# Side-chain replacements in a minibinder against a HEAT repeat protein

The starting design is a helical minibinder of 79 residues, modelled against a HEAT repeat domain-containing protein from a candidate division WOR-3 bacterium. All structures and outcomes described here are computed predictions, and none is a measurement.

Target sequence: MKISIKTDKETLLKILKDGDINKKMKILNKLGDLSEADKIKILLKILEDNSWYLREQATQELAKFGSRIVPRLKKLCNKGFWFTRAAACRTLGEIGDLEGLSTIITLLLNDTNPTVIKEIKMAIKKMAEKNGDNFFIKLKELKDTLDLKKDIYAVLIECLPAFKEKLKEIFEIG

Starting binder sequence: NLLKEAKKAYKEYLKLLPKTNAEDPRLKKILKKMKKLAKKIKEEAAAAGSPTAGSAIDKVDAAKDASFVYYVLMFHLNQ

A model of the two together, with the target as the first chain:
Amino acid sequence: MKISIKTDKETLLKILKDGDINKKMKILNKLGDLSEADKIKILLKILEDNSWYLREQATQELAKFGSRIVPRLKKLCNKGFWFTRAAACRTLGEIGDLEGLSTIITLLLNDTNPTVIKEIKMAIKKMAEKNGDNFFIKLKELKDTLDLKKDIYAVLIECLPAFKEKLKEIFEIG
Amino acid sequence: NLLKEAKKAYKEYLKLLPKTNAEDPRLKKILKKMKKLAKKIKEEAAAAGSPTAGSAIDKVDAAKDASFVYYVLMFHLNQ
């Protein structure tokens, strides 16, 4: 009987740090060997990889875990290269938990990278779609607590043109 | 040769990537070059009677990422 060697988290983290692309692409096939907690850690680390394909696969898998990974995604939104911040925002949008909304709005105000800004706008659209009226209740809260002004209103109109009247009401326009 | 061309293009991609964004025409140009290399591999494999149907190389045309294309190139060039 042959004993197979089980791949562990530490081995996969080393591959992500030092491995060539061939080894990195095989990580996706090894996720099933991990505990759920270790799988989440590897997937979050993949969001820091320079491969868009790996980040896209990790985004889809991470979204399945829902709200419990939102705090860790919020941290990634504020750290790293533009492609990590963009992937974190995309994943927050896929999850749709409004706990992420303040983070992506704050990033929208401060980030200058056009790809990050694009992903923030898409995440806002998805959060509004997934949450209905609760999105606007949260947005009103954030408008007051973050003192959001006309420049964010203009971006929100662009993101959510179907909700123009609701946005005018929240921002007290007209 | 194709291997050296692929490695050179990917090295350029990795140097440029952190300094830019997804819409940079320089990144798009590198991706296009790498897709042409993958097309050559596909054509050579077909001519040699070893078609690549159903493999990762079939996904190259839709790829938005030089790293994925490079993976495909290395898989087929390092046999």

The binder sits on the target through two regions. In the first, Leu17 and Pro18 of helix 1 and the following loop residues Thr20, Asn21 and Ala22 meet target Asn50, Phe81, Trp82, Phe83 and Asn113 to Thr115. In the second, loop residues Lys64 and Asp65 lie against target Ser51 to Tyr53, while Ser67, Phe68, Tyr70 and Tyr71 of helix 4 cover target Ile21, Asn22, Met25, Ser51 and Tyr53.

Each step makes one or more replacements in the baseline, the best binder so far, and is judged against it.

## 1. K64Y+Y70D

With K64Y+Y70D in the binder, predicted binding is far worse, and the variant cannot be placed reliably on the target. In the baseline, Lys64 rests against target Trp52 and Tyr70 against target Ile21. A short, charged aspartate is a poor partner for isoleucine, although either replacement could be responsible.

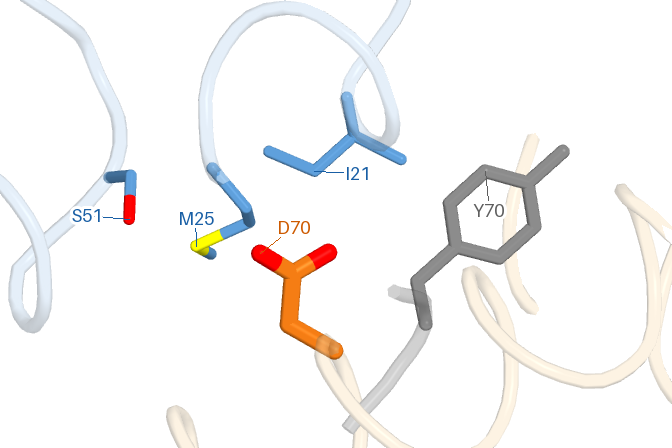
Y70D near target Ile21, Met25 and Ser51, overlaid on the baseline pose, with the old side chain gray, the new one orange and target residues blue. Here and below, any dashes link polar atoms that lie close in one sampled model; the text counts only contacts that most of the models share.

## 2. Y13S+E23Q

If Y13S+E23Q is engineered into this binder, the target is predicted to find it a much looser partner. No dependable pose emerges. Tyr13 of helix 1 only grazes target Asn50, and loop residue Glu23 only grazes target Thr115 and Lys118. Such light contacts explain little, though losing a negative charge near the lysine may contribute.

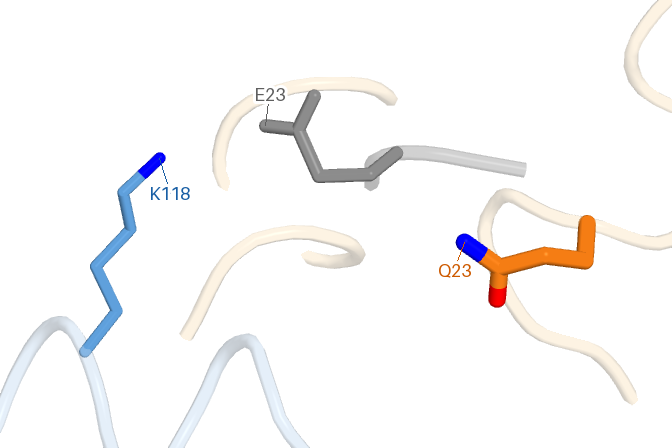
E23Q near target Lys118, overlaid on the baseline pose.

## 3. N21A+D65L

Incorporating N21A+D65L is expected to reduce affinity sharply, and leaves the binding mode uncertain. Binder Asn21 lies against target Pro114, while Asp65 hydrogen-bonds to target Ser51 and the backbone of target Trp52 and Tyr53. Leucine's side chain cannot form those bonds, a plausible cause that this pairing does not isolate.

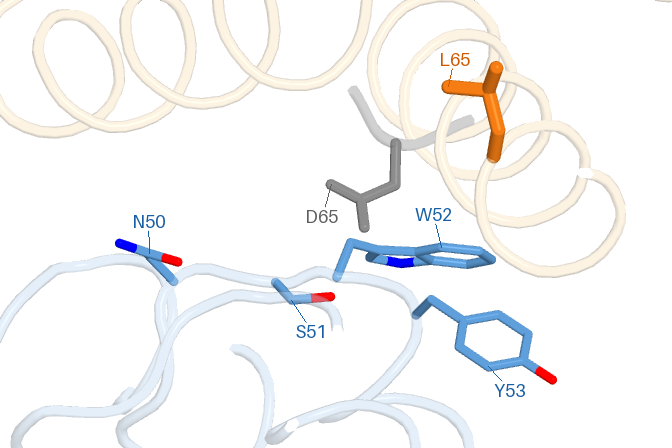
D65L beside target Asn50, Ser51, Trp52 and Tyr53, overlaid on the baseline pose.

## 4. F68E+F75E

As a variant of the baseline, F68E+F75E is a stronger predicted binder, and both helix 4 replacements are carried forward. Position 68 gives up its contact with target Met25 and Tyr53. Position 75, previously without a stable partner, now brushes target Asn22. These contacts do not explain the gain, though removing a possibly exposed phenylalanine at 75 may help.

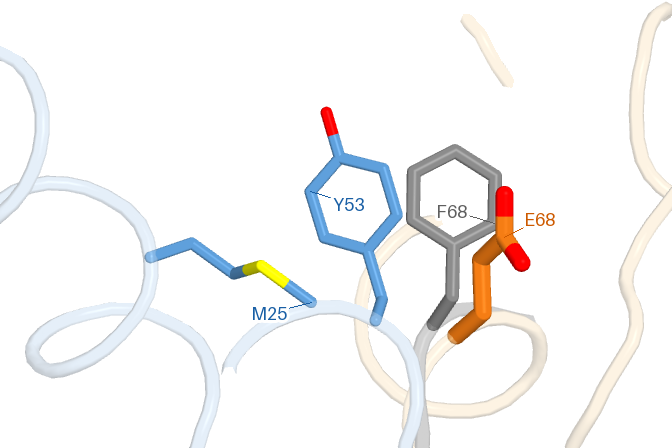
F68E beside target Met25 and Tyr53.

## 5. N21S+Y70F

For N21S+Y70F, the computed verdict is weaker binding. Ser21 still meets target Pro114, and Phe70 still meets target Ile21. With the partners unchanged, it is unclear whether the shorter loop side chain or the missing tyrosine hydroxyl carries the cost.

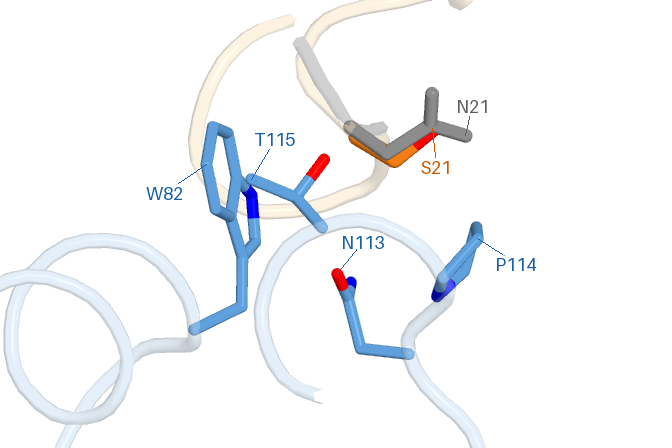
N21S among target Trp82, Asn113, Pro114 and Thr115.

## 6. A22T

Once A22T is introduced, the target is expected to hold the binder more loosely. Threonine keeps alanine's contacts with target Trp82 and Thr115, including the backbone hydrogen bond, and adds a side-chain bond to Thr115. Binder Glu68 also settles against target Tyr53. More contacts thus need not mean a better design; a branched side chain may fit this loop less comfortably than a methyl group.

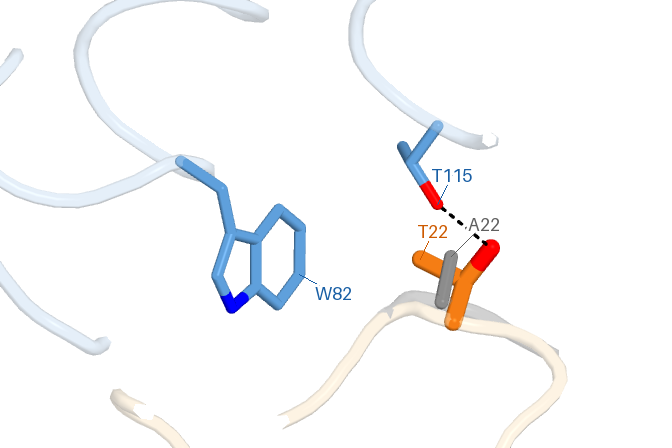
A22T beside target Trp82 and Thr115.

## 7. N21P+Y71D

Introducing N21P+Y71D lowers predicted affinity greatly, and no convincing complex is obtained. Proline restricts the backbone where Asn21 meets target Pro114. Aspartate removes the Tyr71 ring that spans target Ile21, Asn22 and Met25. Both interface regions are altered at once, so the loss cannot be assigned to either.

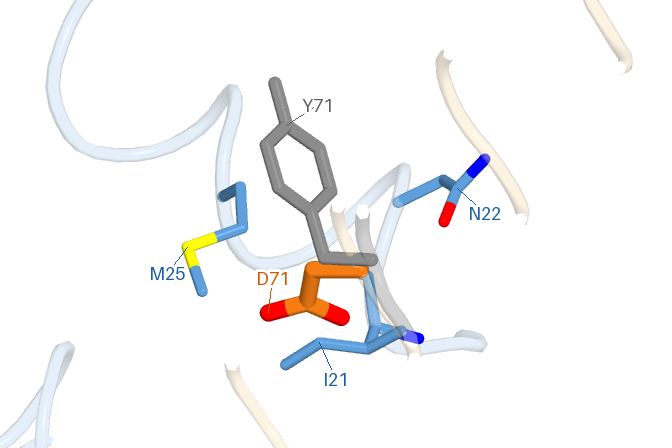
Y71D near target Ile21, Asn22 and Met25, overlaid on the baseline pose.

## 8. K42L

The K42L variant is modelled as a stronger binder and becomes the baseline. Position 42 lies in helix 2 and makes no lasting target contact as either lysine or leucine. The benefit is presumably indirect, perhaps through better packing within the binder or its lower positive charge.

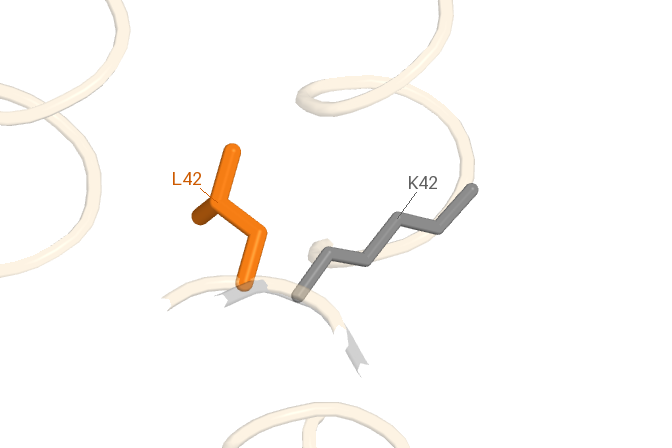
K42L, with no target residue close enough to be drawn.

## 9. E23K

With E23K alone, predicted binding worsens severely, and the pose becomes unreliable. Glu23 has only glancing contact with target Thr115 and Lys118, but the replacement reverses the charge beside that lysine. Repulsion is a reasonable inference, since charges act beyond the range of close packing.

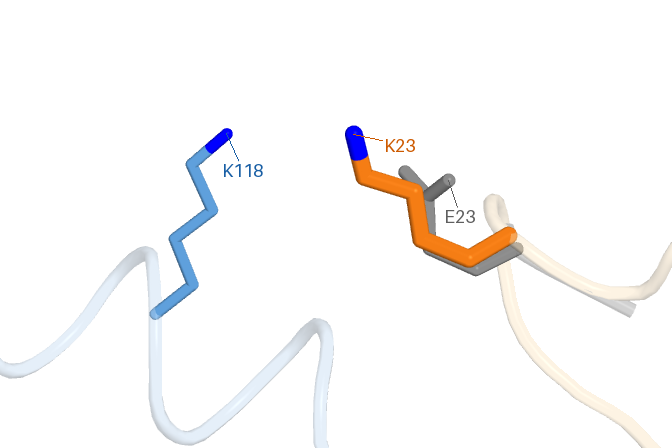
E23K near target Lys118.

## 10. D65E+E75A

If the binder carries D65E+E75A, the target is predicted to find it a far looser partner. Glu65 still touches target Trp52 but loses the hydrogen bond to its backbone. In the current baseline Glu75 bonds to target Asn22 and forms a salt bridge with target Lys26, and alanine keeps neither bond.

Binder Ser67 gains hydrogen bonds to target Ser51, Trp52 and Tyr53, while binder Ala22 and Lys64 lose target Trp82 and Trp52, respectively. The rearrangement apparently fails to compensate.

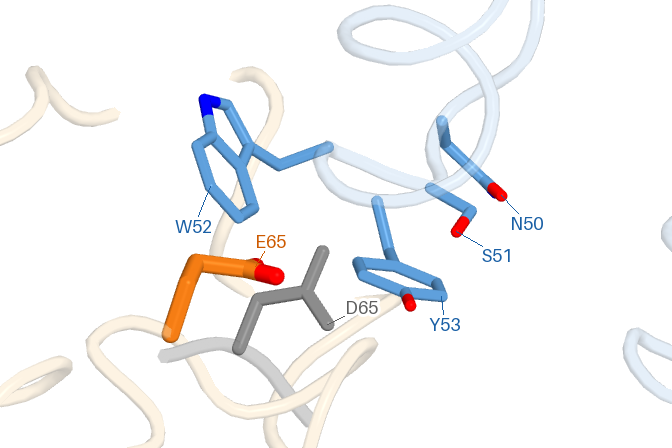
D65E beside target Asn50, Ser51, Trp52 and Tyr53.

## 11. E68F+Y70L

Incorporating E68F+Y70L is expected to boost affinity, and both replacements join the baseline. The restored Phe68 lies against target Met25 and Tyr53, which glutamate only skimmed, and Leu70 takes over the contact with target Ile21. Binder Asp65 gains contact with target Ser51 and binder Ser67 with target Met25, while Tyr71 leaves target Ile21. Nonpolar side chains plausibly suit this hydrophobic patch, but their separate contributions are unresolved.

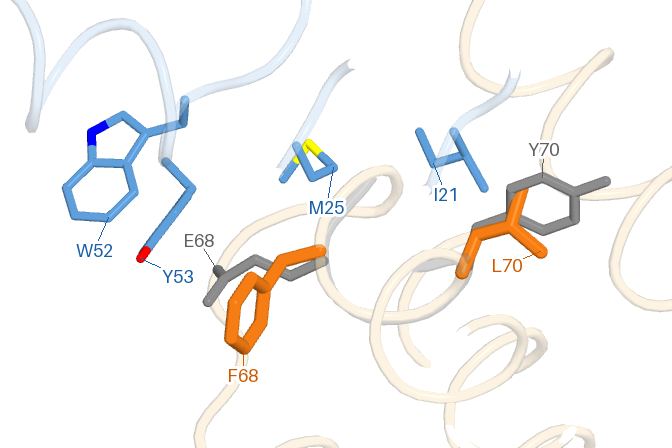
E68F+Y70L beside target Ile21, Met25, Trp52 and Tyr53.

## 12. L17F+Y71I

Relative to the baseline, L17F+Y71I is a much weaker predicted binder. Phe17 retains leucine's contacts with target Asn50, Trp82 and Phe83. Position 71, however, exchanges target Asn22 and Lys26 for target Ile21 and Tyr53, keeping only Met25. Binder Ser67 and Phe68 both lose target Met25, and Asp65 loses its packing against target Ser51, to which Ser67 now bonds. This pattern suggests a shift of helix 4, without proving Y71I responsible.

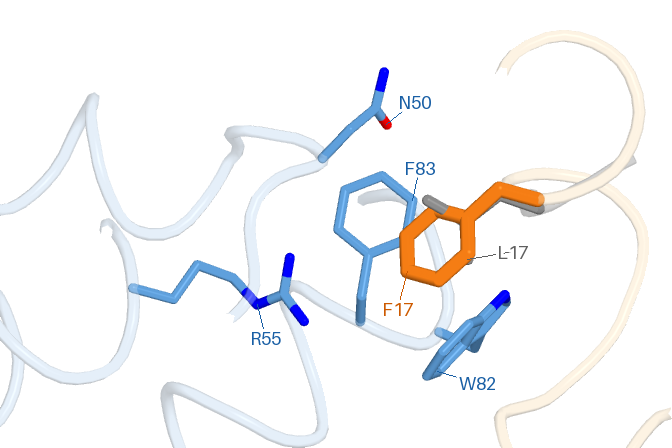
L17F among target Asn50, Arg55, Trp82 and Phe83.

## 13. E23K+E75Y

For E23K+E75Y, the modelled verdict is worse binding. Lys23 sits close to the like charge of target Lys118, supporting the earlier inference of repulsion. Tyr75 forfeits the salt bridge with target Lys26 and merely brushes target Asn22. Binder Ser67 and Phe68 also lose target Met25, and Asp65 loses target Ser51. Both replacements remove an acid near a target lysine, so both may contribute.

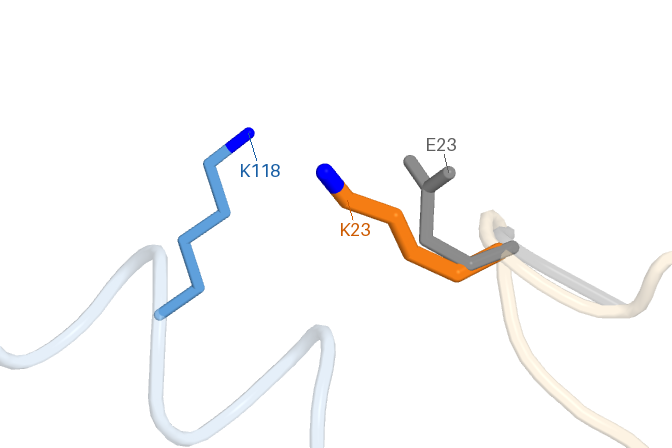
E23K near target Lys118.

## 14. D65M

With D65M engineered in, the target is expected to hold the binder far more loosely, and no trustworthy pose remains. Methionine lacks the carboxylate with which Asp65 bonds to the backbone of target Trp52 and Tyr53. This single replacement shows that the position matters in its own right, probably through those bonds.

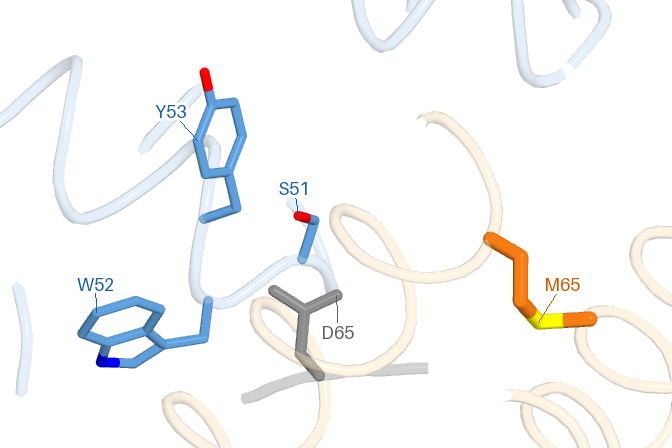
D65M beside target Ser51, Trp52 and Tyr53, overlaid on the baseline pose.

## 15. D65S

Incorporating D65S is predicted to reduce affinity steeply. Serine still touches target Trp52 but loses target Ser51 and the backbone hydrogen bonds. Binder Ser67 turns to target Ile21 and Ser51, Ser67 and Phe68 leave target Met25, and binder Ala22 loses its packing against target Trp82. Polarity alone seems insufficient: the site appears to need both the reach and the charge of aspartate.

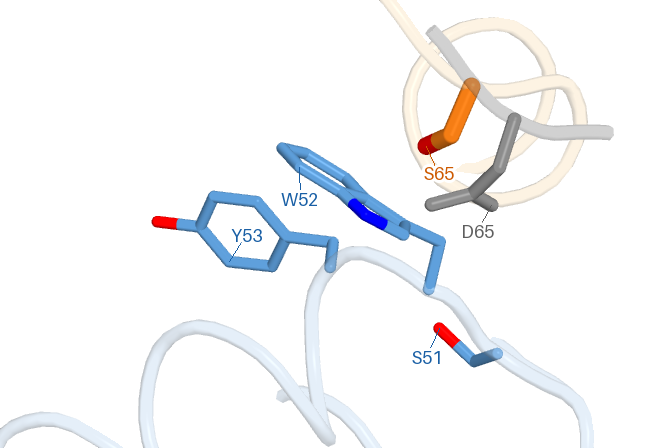
D65S beside target Ser51, Trp52 and Tyr53.

## 16. L17Y

As a variant of the baseline, L17Y is about equally effective in predicted binding, and Leu17 is retained. Tyrosine preserves the contacts with target Asn50, Trp82 and Phe83 and adds a hydrogen bond to target Arg55, while binder Ser67 loses target Met25. The site evidently accommodates an aromatic ring, which makes Y71I the likelier cause of the loss in step 12.

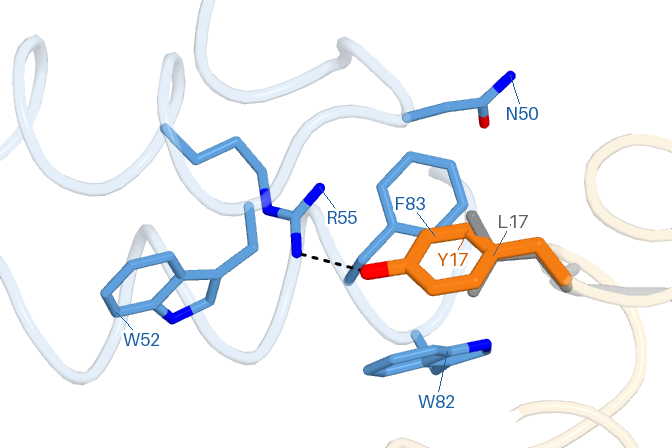
L17Y among target Asn50, Trp52, Arg55, Trp82 and Phe83.

## 17. F68T

With F68T in the binder, predicted binding holds roughly steady, and the baseline keeps Phe68. Threonine makes only faint contact with target Met25 and Tyr53, and binder Asp65 loses its contact with target Ser51. The ring therefore seems dispensable, hinting that Leu70 may account for much of the gain in step 11.

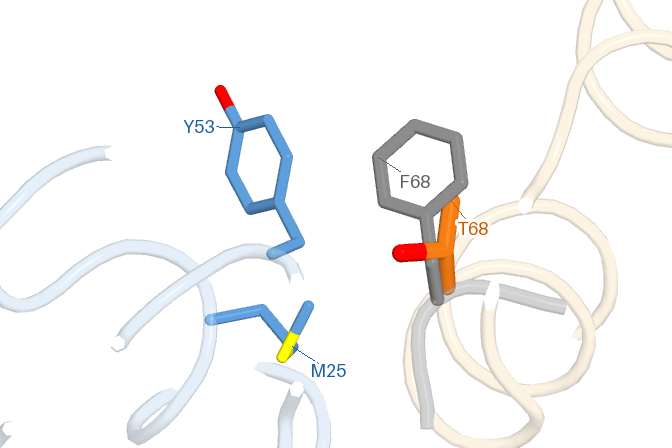
F68T beside target Met25 and Tyr53.

## 18. P18L+D65S

If P18L+D65S is introduced, the target is predicted to find the binder a much looser partner, with no well-defined pose. Pro18 ordinarily rests against target Phe81, and Asp65 bonds to the backbone of target Trp52 and Tyr53. Because D65S is very costly alone, the result says little about leucine at 18.

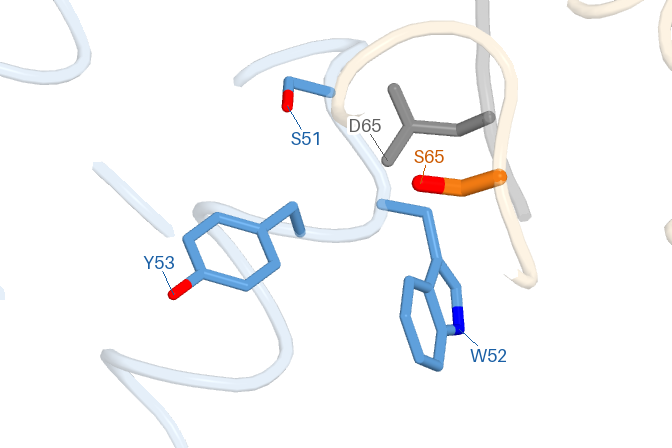
D65S beside target Ser51, Trp52 and Tyr53, overlaid on the baseline pose.

## The resulting design and what the target favors

The best design is the baseline from step 11, which differs from the start by K42L+Y70L+F75E. Its predicted binding is far better than that of the start, and its interface is modelled with confidence.

Final binder sequence: NLLKEAKKAYKEYLKLLPKTNAEDPRLKKILKKMKKLAKKILEEAAAAGSPTAGSAIDKVDAAKDASFVLYVLMEHLNQ

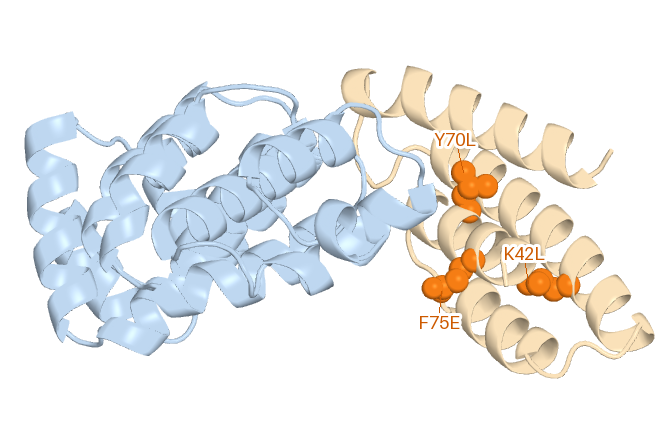
The final complex, with the target pale blue, the binder pale orange and the side chains that differ from the start as orange spheres.

Most clearly, the predictions favor aspartate at binder position 65, bonded to the backbone of target Trp52 and Tyr53. Methionine and serine each fare far worse alone, as do leucine and glutamate in combination with other replacements.

Along helix 4, they favor nonpolar cover for target Ile21, supplied by Leu70 and Met74, and Tyr71 across target Asn22, Met25 and Lys26, although positions 70 and 71 are never changed alone. Position 68 is permissive, accepting phenylalanine or threonine. Acidic side chains are preferred near the target's lysines: Glu23 by Lys118 and, on less direct evidence, Glu75 by Lys26.

Around target Trp82, the predictions favor a large side chain at binder position 17, either leucine or tyrosine, and the small alanine at 22, with Pro18 and Asn21 best left in place on present evidence. Away from the interface, leucine is preferred to lysine at 42. They argue against replacing Asp65, placing a positive charge at 23, shrinking Tyr71, or enlarging Ala22 for the sake of an extra hydrogen bond.